Antibody mutations at an N-acetyltransferase surface

A histidine just beyond the end of a helix, between a glutamate and a pair of arginines, was the most distinctive residue of this site on an N-acetyltransferase from Inhella. The binder was an antibody Fv. All structures and changes in binding described here were computed, and none was checked by measurement.

Target sequence: MNGSGGRHHGGVGDSAILGPAMNVQHDPQRQQFWLEPQPGLRGELDYALGPGLVNFHHTGVHPGLRGQGVAAELVEAGLAWAQAEHRRVQAGCSYVATYLERHPEWAHLRA

Starting Fv: VH: DVQLQESGPGLVKPSQSLSLTCTVTGYSITGKPLLNWIRQFPGNKLEWMGYIEFFGSTYYNPSLKSRISITRDTSKNQFFLQLNSVTTEDTATYYCAISYAEKRYWGQGTLVTVSA VL: DIVLTQSPTIMSVSPGEKVTLTCSASSSVSTYDLYWYQQKPGSSPKVWIYSTSKLASGVPARFSGSGSGTSYSLTISSMEAEDAASYFCLQTQQYPRTFGGGTKLELK

Co-folded model of the target and the binder:
């Protein structure tokens, strides 16, 4: 879970490739970031909006995707979006809470 | 220096589509900014029209219903507005804007007049 | 939609006077989500104040912002000629993002 492709790259304009390319999708109507690297095998990050806030409250990764950095990719996408939106982040699930503790470059977003 | 420039026809007939291009220099739209369109009506009222974000998802002002489409071409560092079925009430100055956190970069605006 | 109301539409102020511009919201807005923009004729709007009270880069210290809930204000401690412009509030708490109708600030 930790460390597989989890390096944060926050630079504007030059995104270093830190692992396999993943096509994270954002569904604002479902309030969800998701990806499906293999057919039928899906990872999801659910959020809820509040005043000046986004609460990332659920991280789910199909067991067949474990060890591939899927959760880290989803959290990186959510945090980048929250930053672009000028929103503070609540860590409503333990994975996101742990992720923020281990990635101080994102600490400025924490509510 | 970051520069945004709107381009497209300044005159559109009612019931046609309005199409505008925002060309961005000095800032890569392949990062994770929000790519916005805003318009300003005669009388100075501002309306946020919507944005497209890095993952390709869009947020649109419900006042525009299904008439609006925002797209982008990252290889050209450009993003686009299409507004369908225009009326004279769509006459406005149209701005493109990039937002990232508290930072905002706006184009100079282009006047679009909808007239028979 | 959160409606932001700015009154008056036009305000004329003499040099050196204190200016207070108001923005009233139809429902509560987080202080984090309230912006002020300045727009001069012929130019695009510029962010002036963000998160209610934080000055954007290059904004003179005579400007300040305050407020909470449904009532927000922008204050100029001493009016200068270069401050003549239109000022708009913006909320980013909810979609759609909405602007106030603006106050045109004129120098007497």
């Amino acid at each position: 879970m930790n460390g597989s492709g989890g390096r944060h790259h926050g630079g504007v304009g030059d995104s270093a490739i830190l692992g396999p390319a993943m096509n994270v999708q954002h569904d604002p109507q479902r309030q969800q970031f998701w990806l499906e690297p293999q057919p039928g095998l899906r990872g999801e990050l659910d959020y809820a909006l509040g005043p000046g806030l986004v609460n990332f409250h659920h991280t789910g990764v199909h067991p067949g995707l474990r060890g591939q950095g899927v959760a880290a990719e989803l959290v990186e996408a959510g945090l980048a979006w929250a930053q672009a939106e000028h929103r503070r982040v609540q860590a409503g699930c333990s994975y996101v809470a742990t992720y923020l503790e281990r990635h101080p470059e994102w600490a400025h977003l924490r509510a | 220096d970051v520069q945004l420039q709107e381009s497209g026809p300044g005159l559109v007939k009612p019931s046609q589509s309005l199409s505008l291009t925002c060309t961005v220099t000095g800032y890569s739209i392949t990062g994770k900014p929000l790519l916005n369109w805003i318009r300003q009506f005669p009388g100075n009222k501002l309306e946020w029209m919507g944005y497209i974000e890095f993952f390709g998802s869009t947020y649109y002002n419900p006042s525009l219903k299904s008439r609006i489409s925002i797209t982008r071409d990252t290889s050209k560092n450009q993003f686009f507005l299409q507004l369908n079925s225009v009326t004279t009430e769509d006459t406005a100055t149209y701005y493109c804007a990039i937002s990232y956190a508290e930072k905002r970069y706006w184009g100079q605006g282009t006047l679009v007049t909808v007239s028979a | 939609d959160i409606v932001l109301t700015q009154s008056p539409t036009i305000m004329s102020v003499s040099p050196g006077e204190k200016v207070t511009l108001t923005c009233s919201a139809s429902s509560s807005v987080s202080t984090y989500d309230l912006y002020w923009y300045q727009q001069k004729p012929g130019s695009s709007p510029k962010v002036w104040i963000y998160s209610t009270s934080k000055l954007a880069s290059g904004v003179p210290a005579r400007f300040s912002g305050s407020g909470s809930g449904t009532s927000y204000s922008l204050t100029i401690s001493s009016m200068e000629a270069e401050d003549a412009a239109s000022y708009f509030c913006l909320q980013t708490q909810q979609y759609p993002r909405t602007f106030g109708g603006g106050t045109k600030l004129e120098l007497k």

Numbering runs sequentially along each chain. Antibody residues are labelled heavy or light, and all others belong to the target. That histidine, His86, followed a helix bearing Ala77, Ala80, Trp81, Gln83, Ala84 and Glu85, with Val24, His26 and Phe33 on nearby loop and strand segments. Each mutant was built on and compared with the best design so far, called the template.

The first mutant combined heavy Ser57Gly, heavy Tyr100Leu and light Tyr35Phe, replacing hydrogen-bond partners of the His26 backbone, Gln83 and His86, respectively. For binding, the set was predicted to be detrimental. The pose shifted, all those bonds disappeared, and the leucine only grazed Ala84. Each mutation removed a hydroxyl, so lost polar anchoring was a plausible cause.

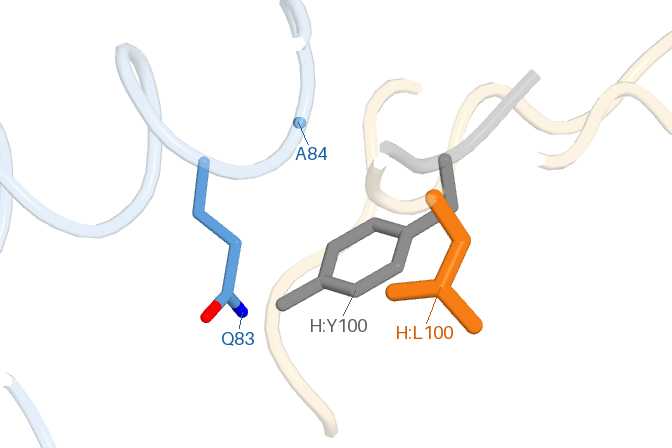
Heavy Tyr100Leu beside Gln83 and Ala84, with the old side chain gray, the new one orange and target residues blue. The close-ups each come from a single predicted structure, whose polar contacts are dashed; the text counts only contacts that most of the models share.

Heavy Glu53Pro and Phe55Arg came with light Tyr32Phe. The glutamate had hydrogen-bonded to His26, the phenylalanine had lain against Val24, His26, Phe33 and Ala77, and the tyrosine had bonded to His86. The prediction was a large setback. No reliable pose emerged, perhaps because hydrogen-bonding groups were removed while a charge entered a largely nonpolar patch.

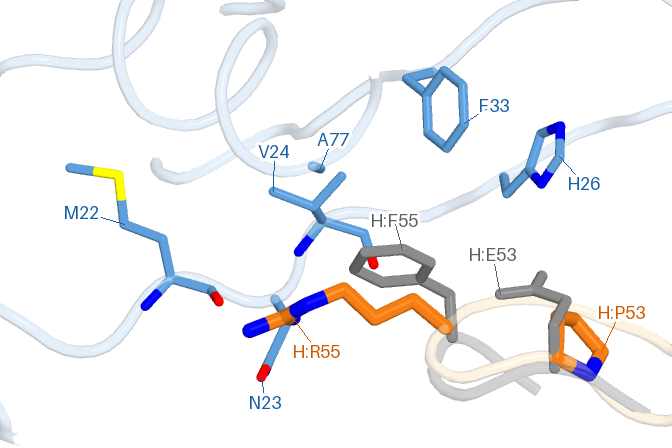
Heavy Phe55Arg and Glu53Pro near Val24, His26, Phe33 and Ala77, overlaid on the template pose.

Heavy Gly31Thr and Leu34Phe changed a glycine without steady contacts and a leucine resting on Ala84 and Glu85. Versus the template, this mutant was predicted to bind far worse. Its placement was uncertain; a ring may have been too bulky against the helix.

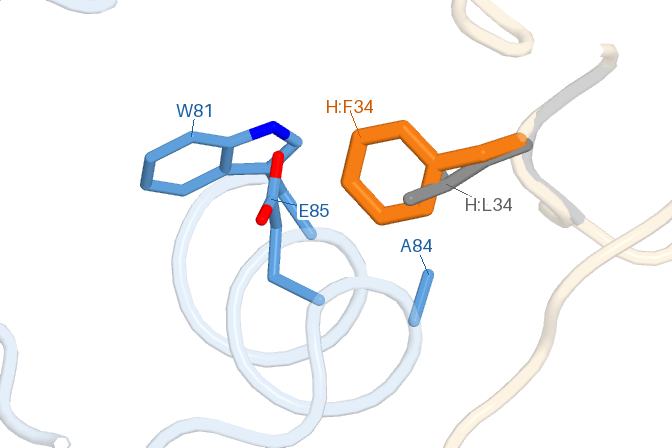
Heavy Leu34Phe near Trp81, Ala84 and Glu85, overlaid on the template pose.

Heavy Phe55Leu and light Arg97Ile replaced the ring on the Val24 patch and the salt-bridge partner of Glu85. With both in place, binding was expected to decrease sharply. The complex could not be modelled with confidence. Leucine kept the nonpolar character, whereas isoleucine could not pair with a carboxylate, making the salt bridge a reasonable suspect.

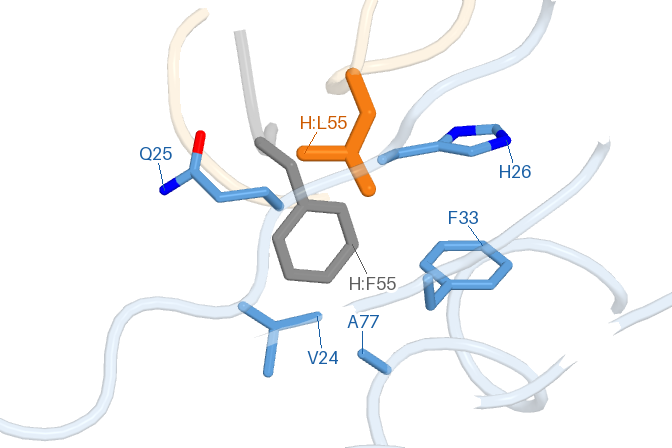
Heavy Phe55Leu with Val24, His26, Phe33 and Ala77.

Heavy Phe55Tyr and Ala101Glu were joined by light Asp33Arg. Besides the same ring, these altered an alanine whose backbone bonded to those of Gln83 and Ala84, and an aspartate bonded to the Gly52 backbone. The combination was predicted to be strongly detrimental. Without a dependable pose, the added hydroxyl, the longer side chain at the helix end and the charge reversal all remained possible causes.

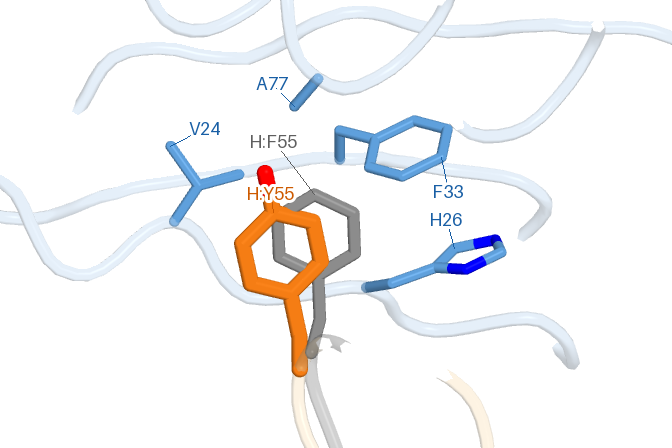
Heavy Phe55Tyr near Val24, His26, Phe33 and Ala77, overlaid on the template pose.

Heavy Gly31Phe and Tyr59Leu accompanied light Tyr32Ser. The glycine had been free of lasting contacts, heavy Tyr59 had touched Pro28, and light Tyr32 had covered His86, Arg87 and Arg88. The computed result was a setback. Leucine still reached Pro28 and the phenylalanine found no partner, while serine merely brushed Pro51 and Gly52. The shifted pose gained salt bridges to Glu76 and Arg87, which apparently did not repay the lost ring and the separation of heavy Tyr51 from Glu85.

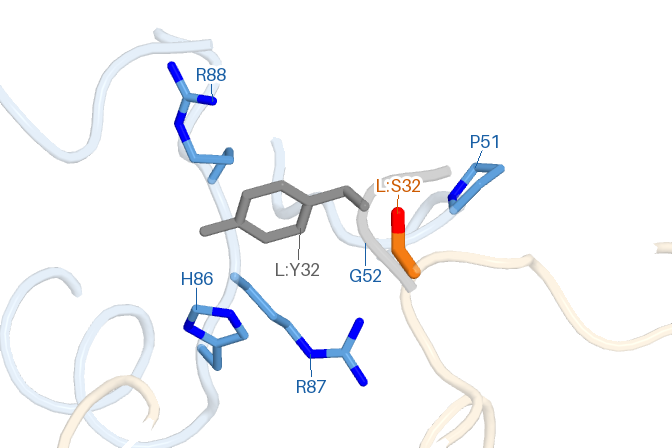
Light Tyr32Ser with Pro51, Gly52, His86, Arg87 and Arg88.

Heavy Leu34Gln and light Tyr95Lys both affected neighbours of Glu85, the leucine having packed against it and the tyrosine having hydrogen-bonded to it. The mutant was predicted to bind much worse than the template. No trustworthy arrangement was found. Although lysine complemented the glutamate in charge, it may have lacked the right geometry, and glutamine put a polar group against Ala84.

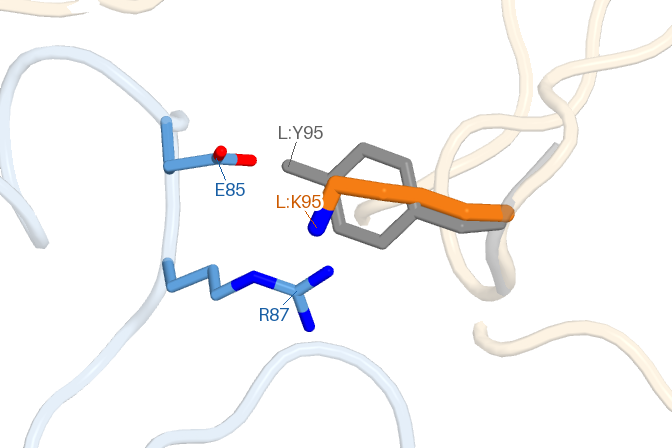
Light Tyr95Lys near Glu85 and Arg87, overlaid on the template pose.

Heavy Tyr100Gln and light Gln93Tyr replaced a ring lying over Gln83 and Ala84 and a glutamine touching Pro51. Binding was expected to fall steeply. The new residues made only glancing contact, glutamine with the helix and tyrosine with Arg87, and the pose moved, breaking the bond from light Asp33 to Gly52. Like leucine earlier, glutamine seemed a poor substitute for the broad tyrosine ring.

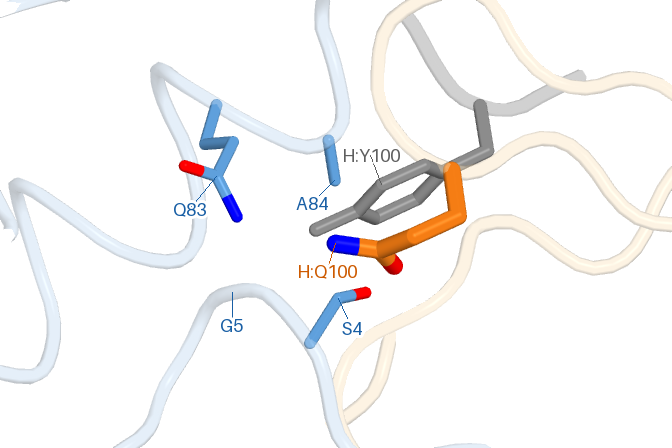
Heavy Tyr100Gln with Gln83 and Ala84.

Heavy Gly31Arg and Glu53Asp changed the noncontacting glycine and the glutamate bonded to His26. The pair was predicted to be beneficial and was carried forward in the new template. Aspartate kept the hydrogen bond with less packing, and arginine made no steady contact. A shorter acid may have been easier to hold in place, but the contacts did not explain the gain.

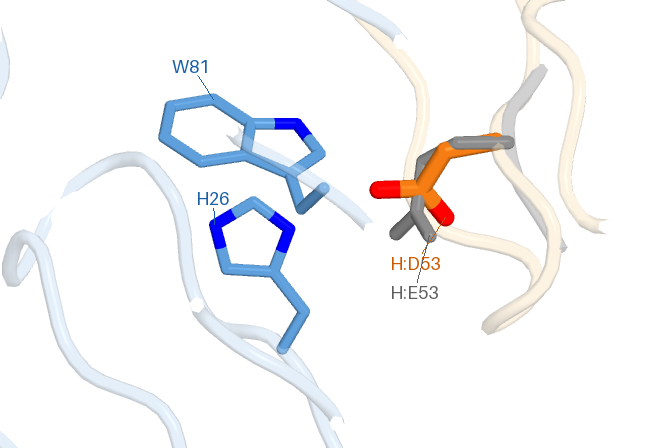
Heavy Glu53Asp with His26 and Trp81.

Heavy Phe55Glu and Tyr59Phe altered the ring on the Val24 patch and a tyrosine that, in this template, touched Pro28 and hydrogen-bonded to Tyr47. In the model this was a major setback. Phenylalanine retained Pro28, but glutamate scarcely reached Val24 and Ala77, and the displaced pose lost the bond from heavy Asp53 to His26. A carboxylate probably suited this nonpolar surface poorly.

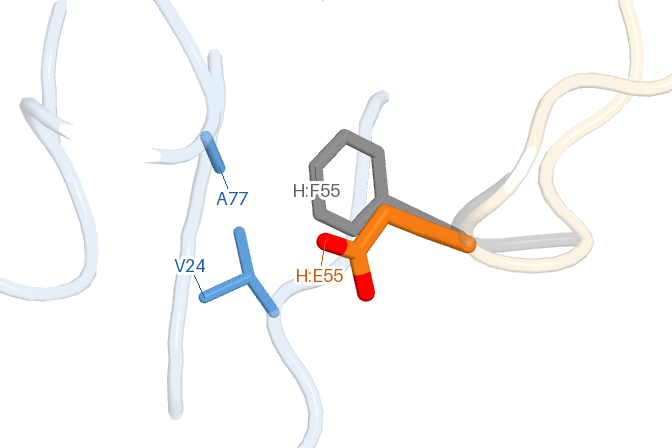
Heavy Phe55Glu with Val24 and Ala77, the template overlaid on the mutant pose.

Heavy Phe55Val and Tyr59Phe revisited those positions, along with heavy Glu102Tyr, where the glutamate had leaned on His86. This mutant was predicted to bind about as well as the template, which was retained. Valine touched only Val24, but heavy Phe54 reached Ala77, heavy Phe59 spread over His26, Pro28 and Trp81, and the new tyrosine stayed against His86. Neighbouring rings apparently could compensate for a smaller nonpolar residue. Tyr59Phe alone thus seemed unlikely to explain the preceding loss.

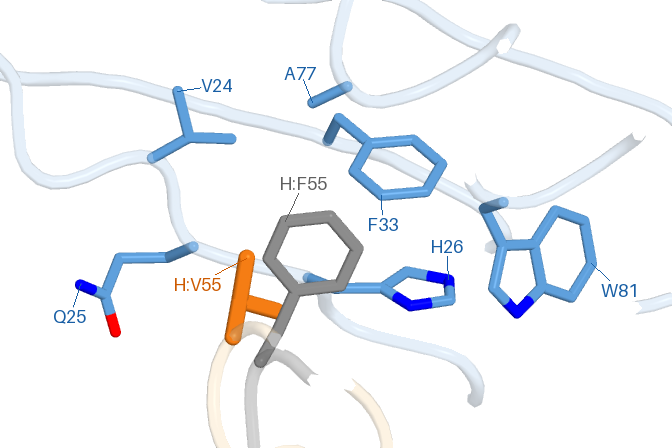
Heavy Phe55Val with Val24, His26, Phe33, Ala77 and Trp81.

Heavy Tyr59Asp and Lys103Phe replaced the partner of Pro28 and Tyr47 and a lysine with no persistent target contact. Binding was expected to drop markedly. The pose was unresolved, leaving open whether the lost ring or a disturbed heavy CDR3 loop mattered more.

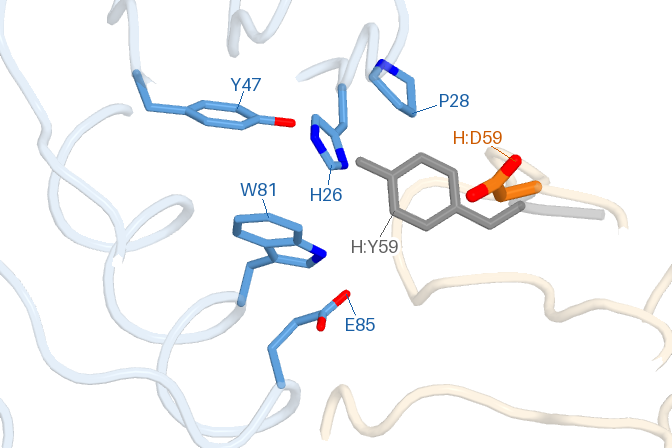
Heavy Tyr59Asp near His26, Pro28, Tyr47, Trp81 and Glu85, overlaid on the template pose.

Light Tyr32Gln, Tyr35Phe and Ser51Trp all surrounded His86, which both tyrosines had hydrogen-bonded and the serine had just grazed. Together they were predicted to be highly detrimental. Tryptophan bonded to and packed against His86, but glutamine barely reached it and phenylalanine lost contact. The new ring seemingly could not replace the tyrosine pair.

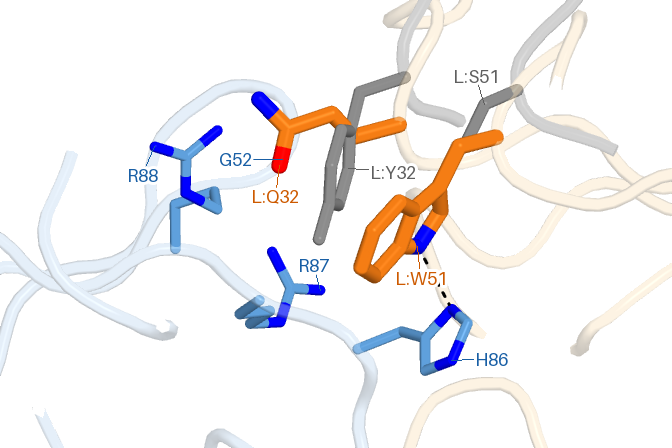
Light Tyr32Gln and Ser51Trp with Gly52, His86, Arg87 and Arg88.

Heavy Pro33Ile, Tyr59Asp and Ala101Gly changed a proline without steady contacts, the tyrosine on Pro28 and the alanine bonded to the helix backbone. The prediction was an improvement, and all three entered the template. Glycine preserved the backbone bonds, isoleucine brushed Ala84 and aspartate brushed Gln29, while heavy Phe55 additionally reached Trp81. The loops may have settled more closely, though no single mutation could be credited. The tolerance of Tyr59Asp here pointed suspicion at Lys103Phe in the earlier pairing.

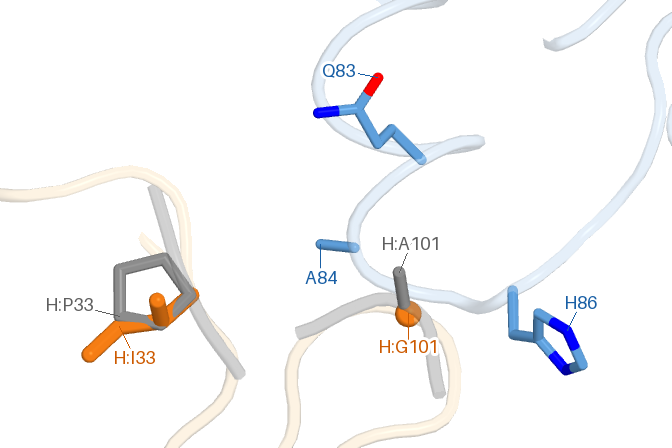
Heavy Ala101Gly and Pro33Ile with Gln83, Ala84 and His86.

Heavy Gly101Tyr came with light Ser30Leu and Arg97Glu, replacing the backbone partner of Gln83 and Ala84, a serine on Pro51 and the arginine paired with Glu85. Predicted binding was far worse than the template's. No convincing complex formed in the model. Repulsion from Glu85 and crowding at the helix end were both plausible.

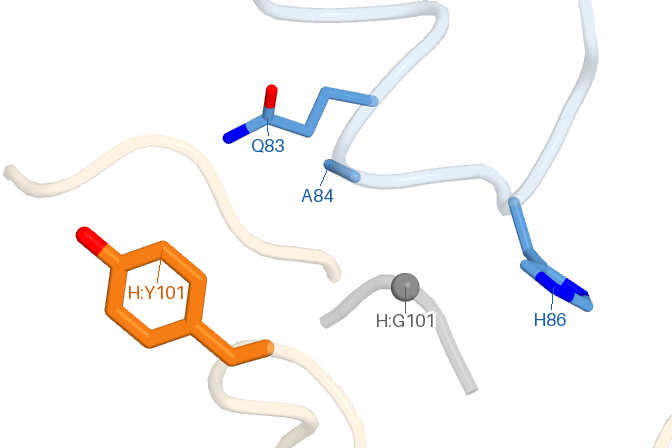
Heavy Gly101Tyr near Gln83, Ala84 and His86, overlaid on the template pose.

Heavy Phe55Asn was combined with light Ser30Asn and Tyr32Thr, changing the residues on the Val24 patch, Pro51 and His86, respectively. Binding was expected to decrease greatly. The antibody had no well-defined position, probably because small polar side chains replaced rings on both flanks of the site.

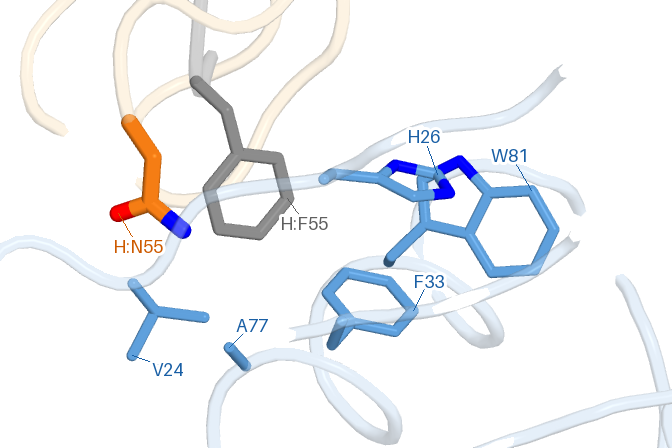
Heavy Phe55Asn with Val24, His26, Phe33, Ala77 and Trp81.

The best design overall carried heavy Gly31Arg, Pro33Ile, Glu53Asp, Tyr59Asp and Ala101Gly, with the light chain unchanged. It had a confidently modelled interface and was predicted to bind far better than the starting Fv.

Final Fv: VH: DVQLQESGPGLVKPSQSLSLTCTVTGYSITRKILLNWIRQFPGNKLEWMGYIDFFGSTDYNPSLKSRISITRDTSKNQFFLQLNSVTTEDTATYYCAISYGEKRYWGQGTLVTVSA VL: DIVLTQSPTIMSVSPGEKVTLTCSASSSVSTYDLYWYQQKPGSSPKVWIYSTSKLASGVPARFSGSGSGTSYSLTISSMEAEDAASYFCLQTQQYPRTFGGGTKLELK

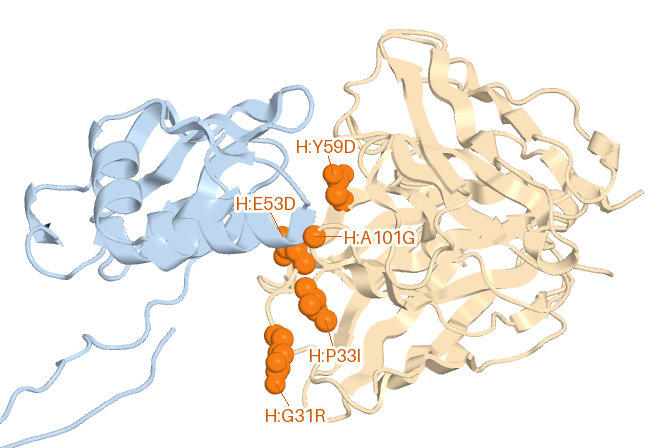
The final complex, with the target pale blue, the antibody pale orange and side chains differing from the start as orange spheres.

The predictions, all from combined mutations, favored keeping light Tyr32 and Tyr35 around His86, and light Arg97, light Tyr95 and heavy Tyr51 around Glu85. Along the helix they favored leucine at heavy 34, tyrosine at heavy 100 and a very small residue at heavy 101, whose backbone met Gln83 and Ala84. His26 was best served by aspartate at heavy 53, with serine at heavy 57 bonding to its backbone. The patch of Val24, Phe33, Ala77 and Trp81 suited phenylalanine at heavy 55, although valine was tolerated in one combination. Heavy 59 was more permissive. The changes to avoid, by these predictions, were polar or charged residues at heavy 55, bulk at heavy 101, loss of the positive charge facing Glu85, and removal of the tyrosines holding His86.